Side-chain choices in a minibinder against a Bacteroidota ATPase domain

A helical protein surface that mixes hydrophobic side chains with charged ones poses a problem of balance. Covering nonpolar groups releases ordered water, but stripping water from a charge is costly unless a suitable partner takes its place. The site considered here, on a histidine kinase/HSP90-like ATPase domain-containing protein from Bacteroidota, presented such a mixture to a 69-residue minibinder.

Target sequence: MNYIYNIHKTMVEENIILVYEGEFTQEITKAVLSMAEKKLDSKGEESNIKRKVFNVMVECLQNICKHSEALSVPNERKAIFMIGSEEDCYIITSGNMIANKDIQGLSEKLEKINSLDKDGLKNFYKELIQNNEMSDKGGAGLGFVDIARKSGQKLEYNFEKVDSEYSFFSFKSKIARISE

Starting binder sequence: GFELKAFRKDGELKVKVKDAKGNVFTFIEDPDDGTLPDEPPDNLDFLDSFSSELKRQVYSAASDYKENE

Predicted starting complex, target first:
């Protein structure tokens, strides 16, 4: 019975506020958002910072839901969402399965976003919103640009190979607690 | 579809949206970077409609409004 203690200790040591692992339906997404908001309220956090954190959480959770719907893995929507804190920021992380064929496209997009400064991100947002060639799967990227704009920091990400068709995509964003 | 109305109130540019189910949400443009604001905490039912396509329509409505101000 040591696993629950080890989980508790890890959450305390890493300042993890909330973690959910499993299936991400719309109802579960709303429940996660509600719980996270309540925890931020109990900390007395500034309303501008809470709004930024909430918006990034929404974008992350919707990306998880979108990627889960795109995969034909009906009984194993293996995704994770976590929010924690560090000295001067909130840490929002997520993980979900992605088809190996989609890794290069996503990686190039995230590297493009990370190459841009504040003005570059604003211009890229405008470009995507005005000139995006839409397909059912081609709307990706706007959410990540919004996350980068709200965080003001580089996006961290990783791909771990699971098998010949899928990898696990990990994503991390930091939201400064200093009002801007 | 969506029903969208852009307007300015107390200096803030806003776009009110009604989705096909009748859920209503008002986006507020961030004056510093021109993005969509947070989703309001009390309208999680609107989350079903929150998509990249909605963001595009909201941005377009705000841009059209600013051109005609």
């Amino acid at each position: 019975m040591n696993y629950i203690y080890n989980i508790h200790k890890t959450m305390v040591e890493e300042n993890i506020i909330l973690v959910y692992e499993g299936e991400f339906t719309q109802e579960i997404t709303k429940a996660v958002l509600s719980m996270a908001e309540k925890k931020l309220d109990s900390k007395g956090e500034e309303s501008n910072i809470k709004r930024k954190v909430f918006n990034v959480m929404v974008e992350c959770l919707q990306n998880i839901c979108k990627h889960s719907e795109a995969l034909s893995v009906p009984n194993e929507r293996k995704a994770i969402f976590m929010i924690g804190s560090e000295e001067d920021c909130y840490i929002i992380t997520s993980g979900n399965m992605i088809a190996n064929k989609d890794i290069q496209g996503l990686s190039e997009k995230l590297e493009k976003i990370n190459s841009l400064d504040k003005d570059g991100l604003k211009n890229f947002y405008k470009e995507l919103i005005q000139n995006n060639e839409m397909s059912d799967k081609g709307g990706a990227g706007l959410g990540f640009v919004d996350i980068a704009r709200k965080s003001g920091q580089k996006l961290e990400y990783n791909f771990e190979k699971v098998d010949s068709e899928y990898s696990f995509f990990s994503f991390k964003s930091k939201i400064a607690r200093i009002s801007e | 579809g969506f029903e969208l109305k852009a307007f300015r109130k107390d200096g803030e540019l806003k776009v009110k949206v009604k989705d096909a189910k009748g859920n209503v949400f008002t986006f507020i443009e961030d004056p510093d970077d021109g993005t969509l604001p947070d989703e309001p905490p009390d309208n999680l039912d609107f989350l079903d409609s929150f998509s990249s396509e909605l963001k595009r329509q909201v941005y377009s409505a705000a841009s059209d409004y600013k051109e005609n101000e």

All structures and effects on binding came from computation, and none was measured in an experiment. Each candidate carried one binder mutation and was compared with the current lead, the best design up to that point.

1. The mutation R56I altered binder helix 2, where the arginine lay against target I129 and N132. It was expected to reduce affinity greatly. The complex could not be modelled with confidence, so no new contacts could be assigned. A short, branched hydrocarbon may have been a poor substitute for a long, flexible side chain with a charged tip. The starting design remained the current lead.

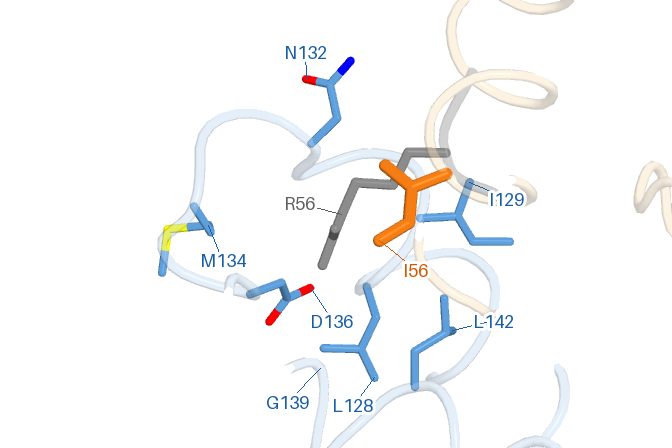
R56I is shown with the old side chain in gray, the new one in orange, and target residues including I129, N132 and L142 in blue. Dashes in these pictures mark polar contacts in a single prediction; some don't hold up in repeat predictions, and the text doesn't count them.

2. Also in helix 2, Y59M replaced a tyrosine that touched target K126, I129 and Q130. Affinity was expected to stay about the same, and tyrosine was retained. Methionine met target Y125, K126 and I129, while the binder shifted and its D33 exchanged a salt bridge to target R149 for one to K52. Either large side chain could probably cover this patch, although the shift complicated the comparison.

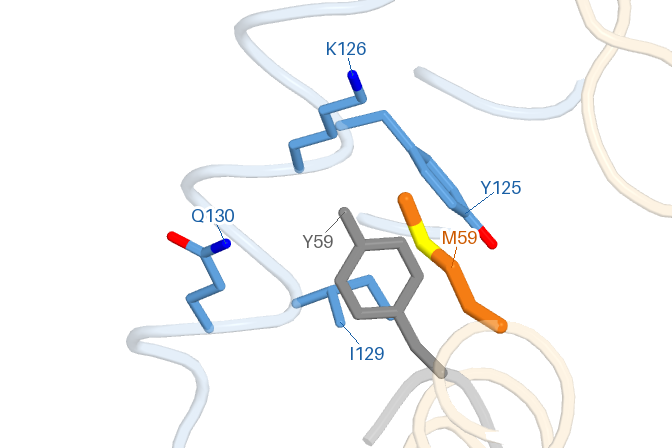
Y59M is shown with target Y125, K126, I129 and Q130.

3. In binder strand 4, P37F changed a proline that had no consistent contact with the target. This candidate was expected to enhance affinity greatly and became the current lead. Phenylalanine settled against target F54, N55 and V58, and its backbone formed a hydrogen bond to N55. The ring probably buried exposed hydrophobic surface, while removing proline freed a backbone NH group. Together these effects appeared to outweigh losses elsewhere, including a hydrogen bond from the backbone of binder F50 to target Q62.

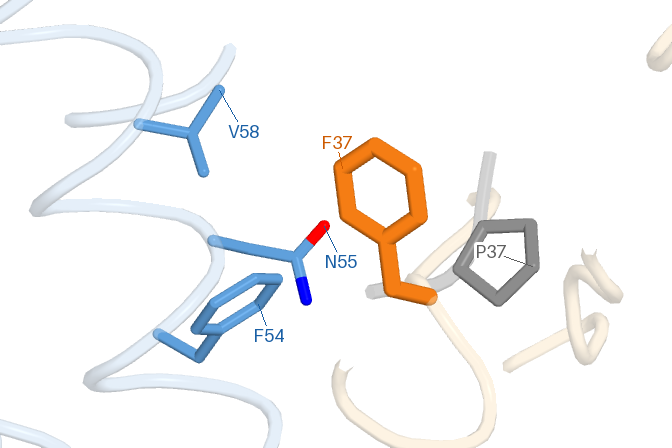
P37F is shown beside target F54, N55 and V58.

4. R56N placed asparagine in helix 2, where arginine contacted target I129 and hydrogen-bonded to target N132. The exchange was expected to reduce affinity sharply and was not kept. Asparagine only grazed target I129, N132 and L142, and neighboring binder K55 lost its salt bridge to target D146. Since isoleucine had also fared poorly, the position seemed to need length, positive charge or both.

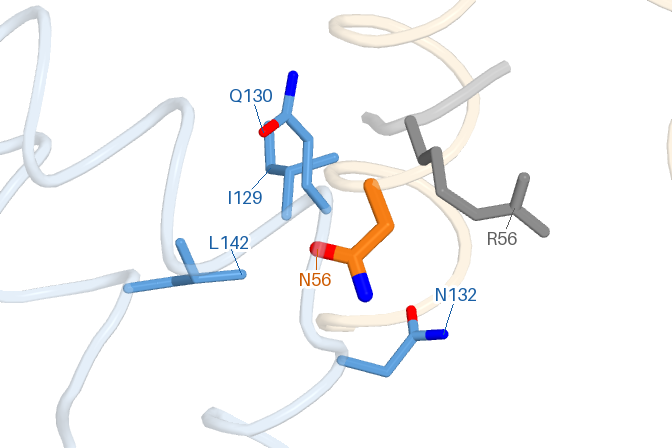
R56N is shown with target I129, Q130, N132 and L142.

5. The candidate T35S removed a methyl group from a strand 4 threonine at the edge of target N55 and K150. It was expected to reduce affinity, so threonine stayed. Serine made similarly faint contact, now with target R149 and K150, and the contacts did not explain the difference. One possibility was that threonine, being β-branched, better supported an extended backbone.

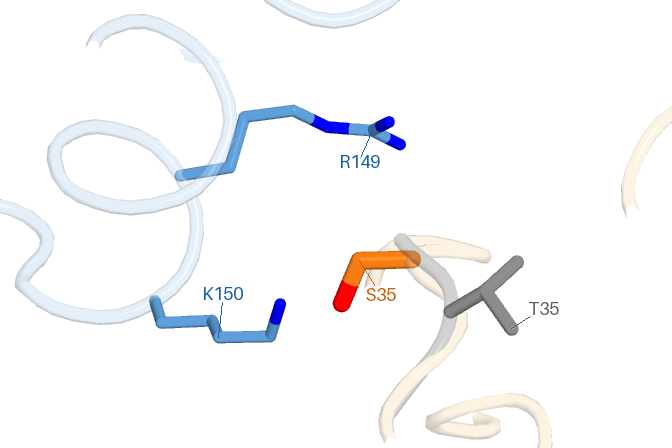
T35S is shown near target R149 and K150, with the old binder laid onto the new pose.

6. In binder strand 3, I28E introduced a carboxylate where isoleucine rested against target R51. Because it was expected to reduce affinity, the mutation was set aside. Glutamate found no lasting partner, and contacts were lost between binder L36 and target K150 and between binder F50 and target E59. Isoleucine may have been using the nonpolar portion of the arginine side chain. An opposite charge nearby did not guarantee a salt bridge.

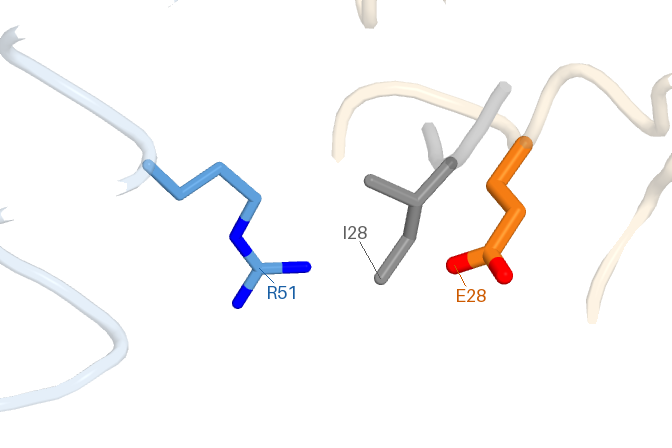
I28E is shown with target R51.

7. L36N exchanged a strand 4 leucine, in contact with target N55 and K150, for an amide of similar size. Little change in affinity was expected, and the current lead stood. Asparagine lay against target R51 and N55. Binder T35 gained a backbone hydrogen bond to target K150, while binder R56 lost touch with target N132. These changes may have offset one another.

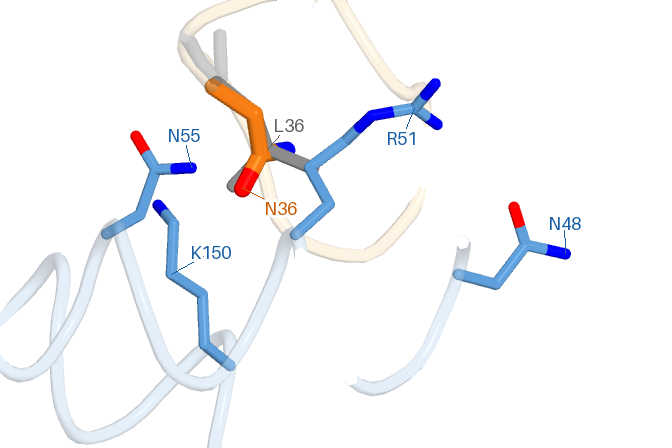
L36N is shown among target N48, R51, N55 and K150.

8. In binder helix 1, D45G removed a side chain that formed a salt bridge with target K30. This was expected to reduce affinity substantially, and aspartate was kept. Glycine scarcely reached the lysine, and the salt bridge from binder D48 to the same residue also disappeared. The flexibility of glycine may have loosened the helix, compounding the loss of charge and disrupting the acidic cluster around target K30.

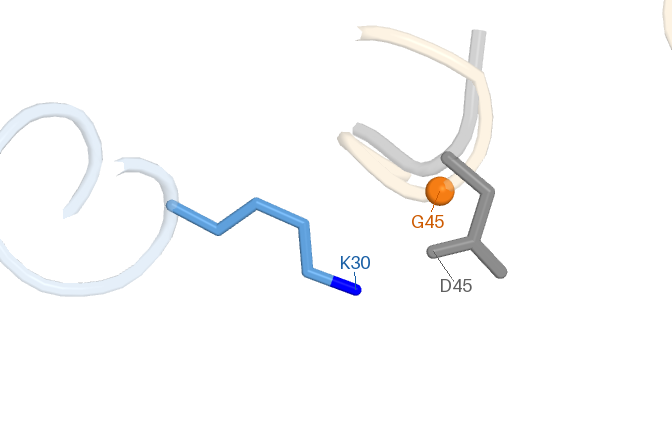
D45G is shown with target K30.

9. The mutation P40I replaced a binder loop proline that sat against target E37 and F54. Predicted affinity was essentially unchanged, so proline remained. Isoleucine kept those neighbors and also reached target K50. Elsewhere, binder T35 gained a backbone hydrogen bond to target K150, and binder R56 parted from target N132. Proline apparently already supplied what useful packing this position offered.

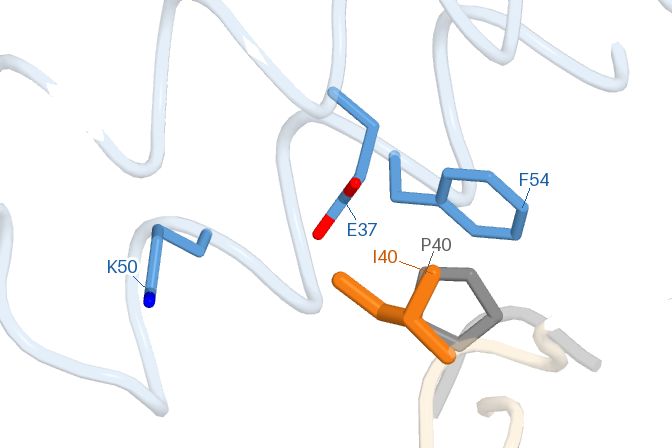
P40I is shown beside target E37, K50 and F54.

10. S60Y put an aromatic ring on helix 2 in place of a serine with no regular target partner. Expected to enhance affinity, this candidate became the current lead, carrying P37F with it. The new tyrosine leaned on target I129, and adjacent binder Y59 gained contact with target Y125. The likely benefit was fuller burial of a hydrophobic patch that serine had been too small to reach.

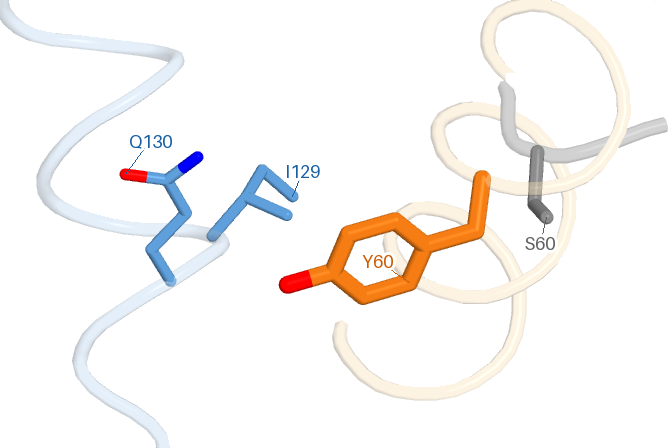
S60Y is shown with target I129 and Q130.

11. In strand 4, D38I replaced an aspartate that held target R51 through a salt bridge and a backbone hydrogen bond. The mutation was expected to enhance affinity and was added to the current lead. The backbone at this position now hydrogen-bonded to target N55, and binder T35 came to rest against target K150. Isoleucine favors extended conformations, so it may have shaped the strand to fit the target. The lost salt bridge, if exposed to water, may have been worth relatively little.

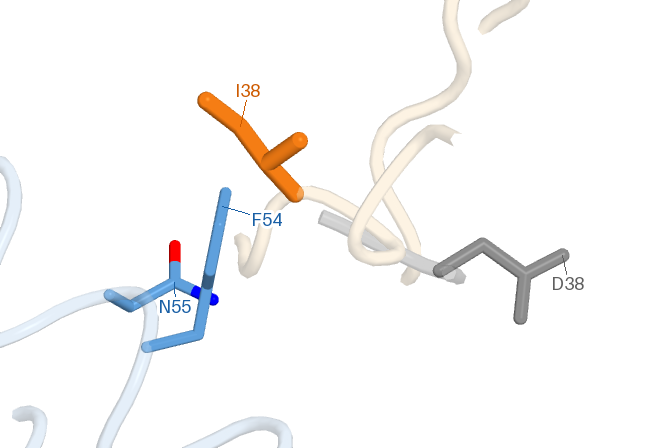
D38I is shown near target F54 and N55, with the old binder superimposed on the new pose.

12. P40E brought a negative charge to the binder loop, where proline now touched target R51 and F54. No appreciable effect on affinity was expected, and the mutation was not carried forward. Glutamate formed a salt bridge with target R51 but gave up the contact with F54, while binder F46 replaced binder L47 against target V58. Charge pairing seemed merely to compensate for lost packing at a position that had also tolerated isoleucine.

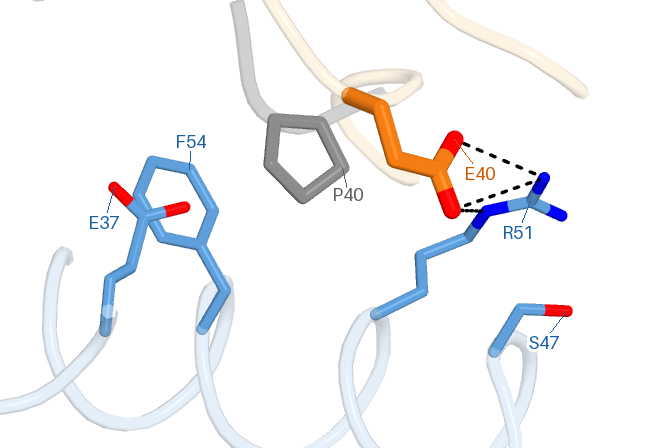
P40E is shown with target E37, S47, R51 and F54.

13. In helix 2, S52D changed a serine that hydrogen-bonded to target D136 through both backbone and side chain. The candidate was expected to bind about as well as the current lead, which was retained. Aspartate contacted target L142 and accepted a hydrogen bond from its backbone, but also sat close to the negative charge of target D136. The new interactions probably balanced that repulsion and the loss of the serine's bonds.

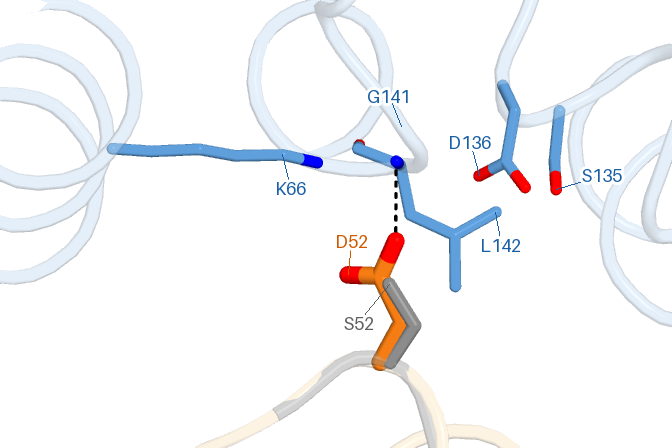
S52D is shown with target residues including S135, D136 and L142.

14. The candidate I38S placed a small polar residue in strand 4, where the isoleucine backbone hydrogen-bonded to target N55. It was expected to reduce affinity markedly, and isoleucine stayed. Serine preserved the same hydrogen bond, so the contacts offered no explanation. The advantage of isoleucine over both serine and aspartate suggested a role for strand preference or nonpolar bulk.

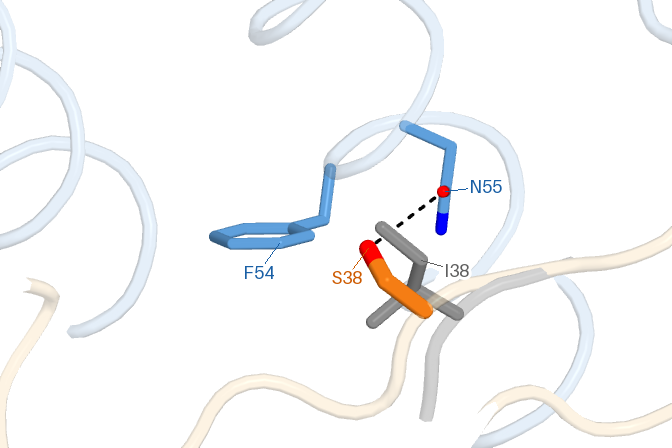
I38S is shown beside target F54 and N55.

15. R56K exchanged one basic residue for another in helix 2, where arginine lay along target I129 and hydrogen-bonded to its backbone. Affinity was expected to hold roughly level, and arginine was retained. Lysine touched target I129 and M134 and formed a hydrogen bond with N132. Set beside the isoleucine and asparagine variants, this result suggested that a long, positively charged side chain mattered more than the guanidinium group itself.

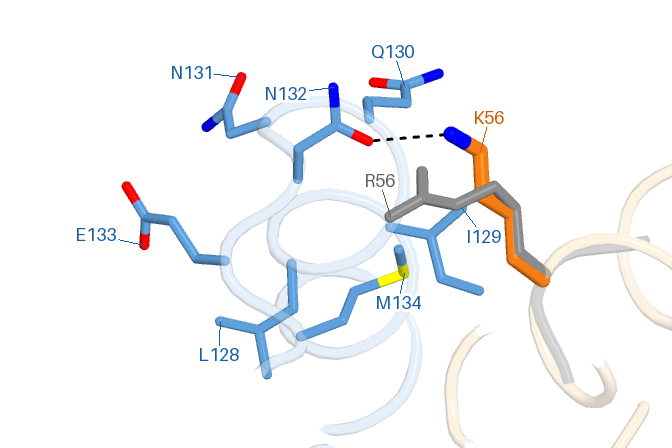
R56K is shown with target residues including I129, N132 and M134.

The best design of the series combined P37F, D38I and S60Y, which together were expected to enhance affinity greatly over the starting binder. Its interface was modelled with confidence.

Final binder sequence: GFELKAFRKDGELKVKVKDAKGNVFTFIEDPDDGTLFIEPPDNLDFLDSFSSELKRQVYYAASDYKENE

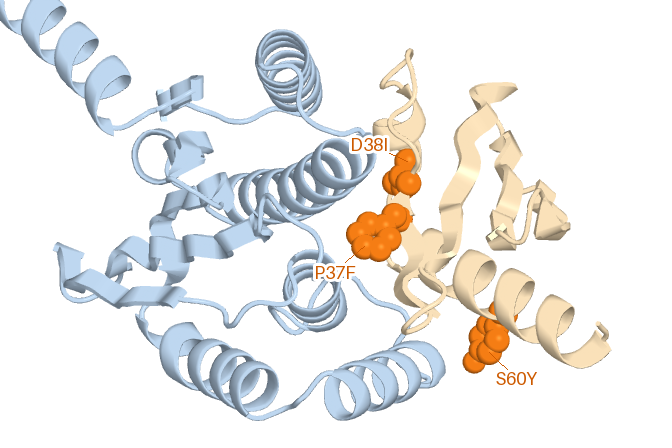
The whole final complex is shown with the target in pale blue, the binder in pale orange, and the side chains that differ from the start as orange spheres.

Overall, the predictions favored aromatic side chains at binder position 37, beside target N55 and its neighbors, and at position 60, against target I129. They favored an acidic residue at binder position 45, working with binder D48 around target K30, and a long basic residue at position 56. In the binder strands, they preferred the β-branched residues I28, T35 and I38. Binder L44, L47 and F50 supplied further packing, and binder K55 paired with target E59 and D146, although none of these was varied.

Binder positions 36, 40, 52 and 59 accepted the alternatives tried with little predicted change. What the predictions disfavored was a shorter, uncharged side chain at 56, glycine at 45, proline at 37, glutamate at 28, serine at 35, and serine or aspartate at 38.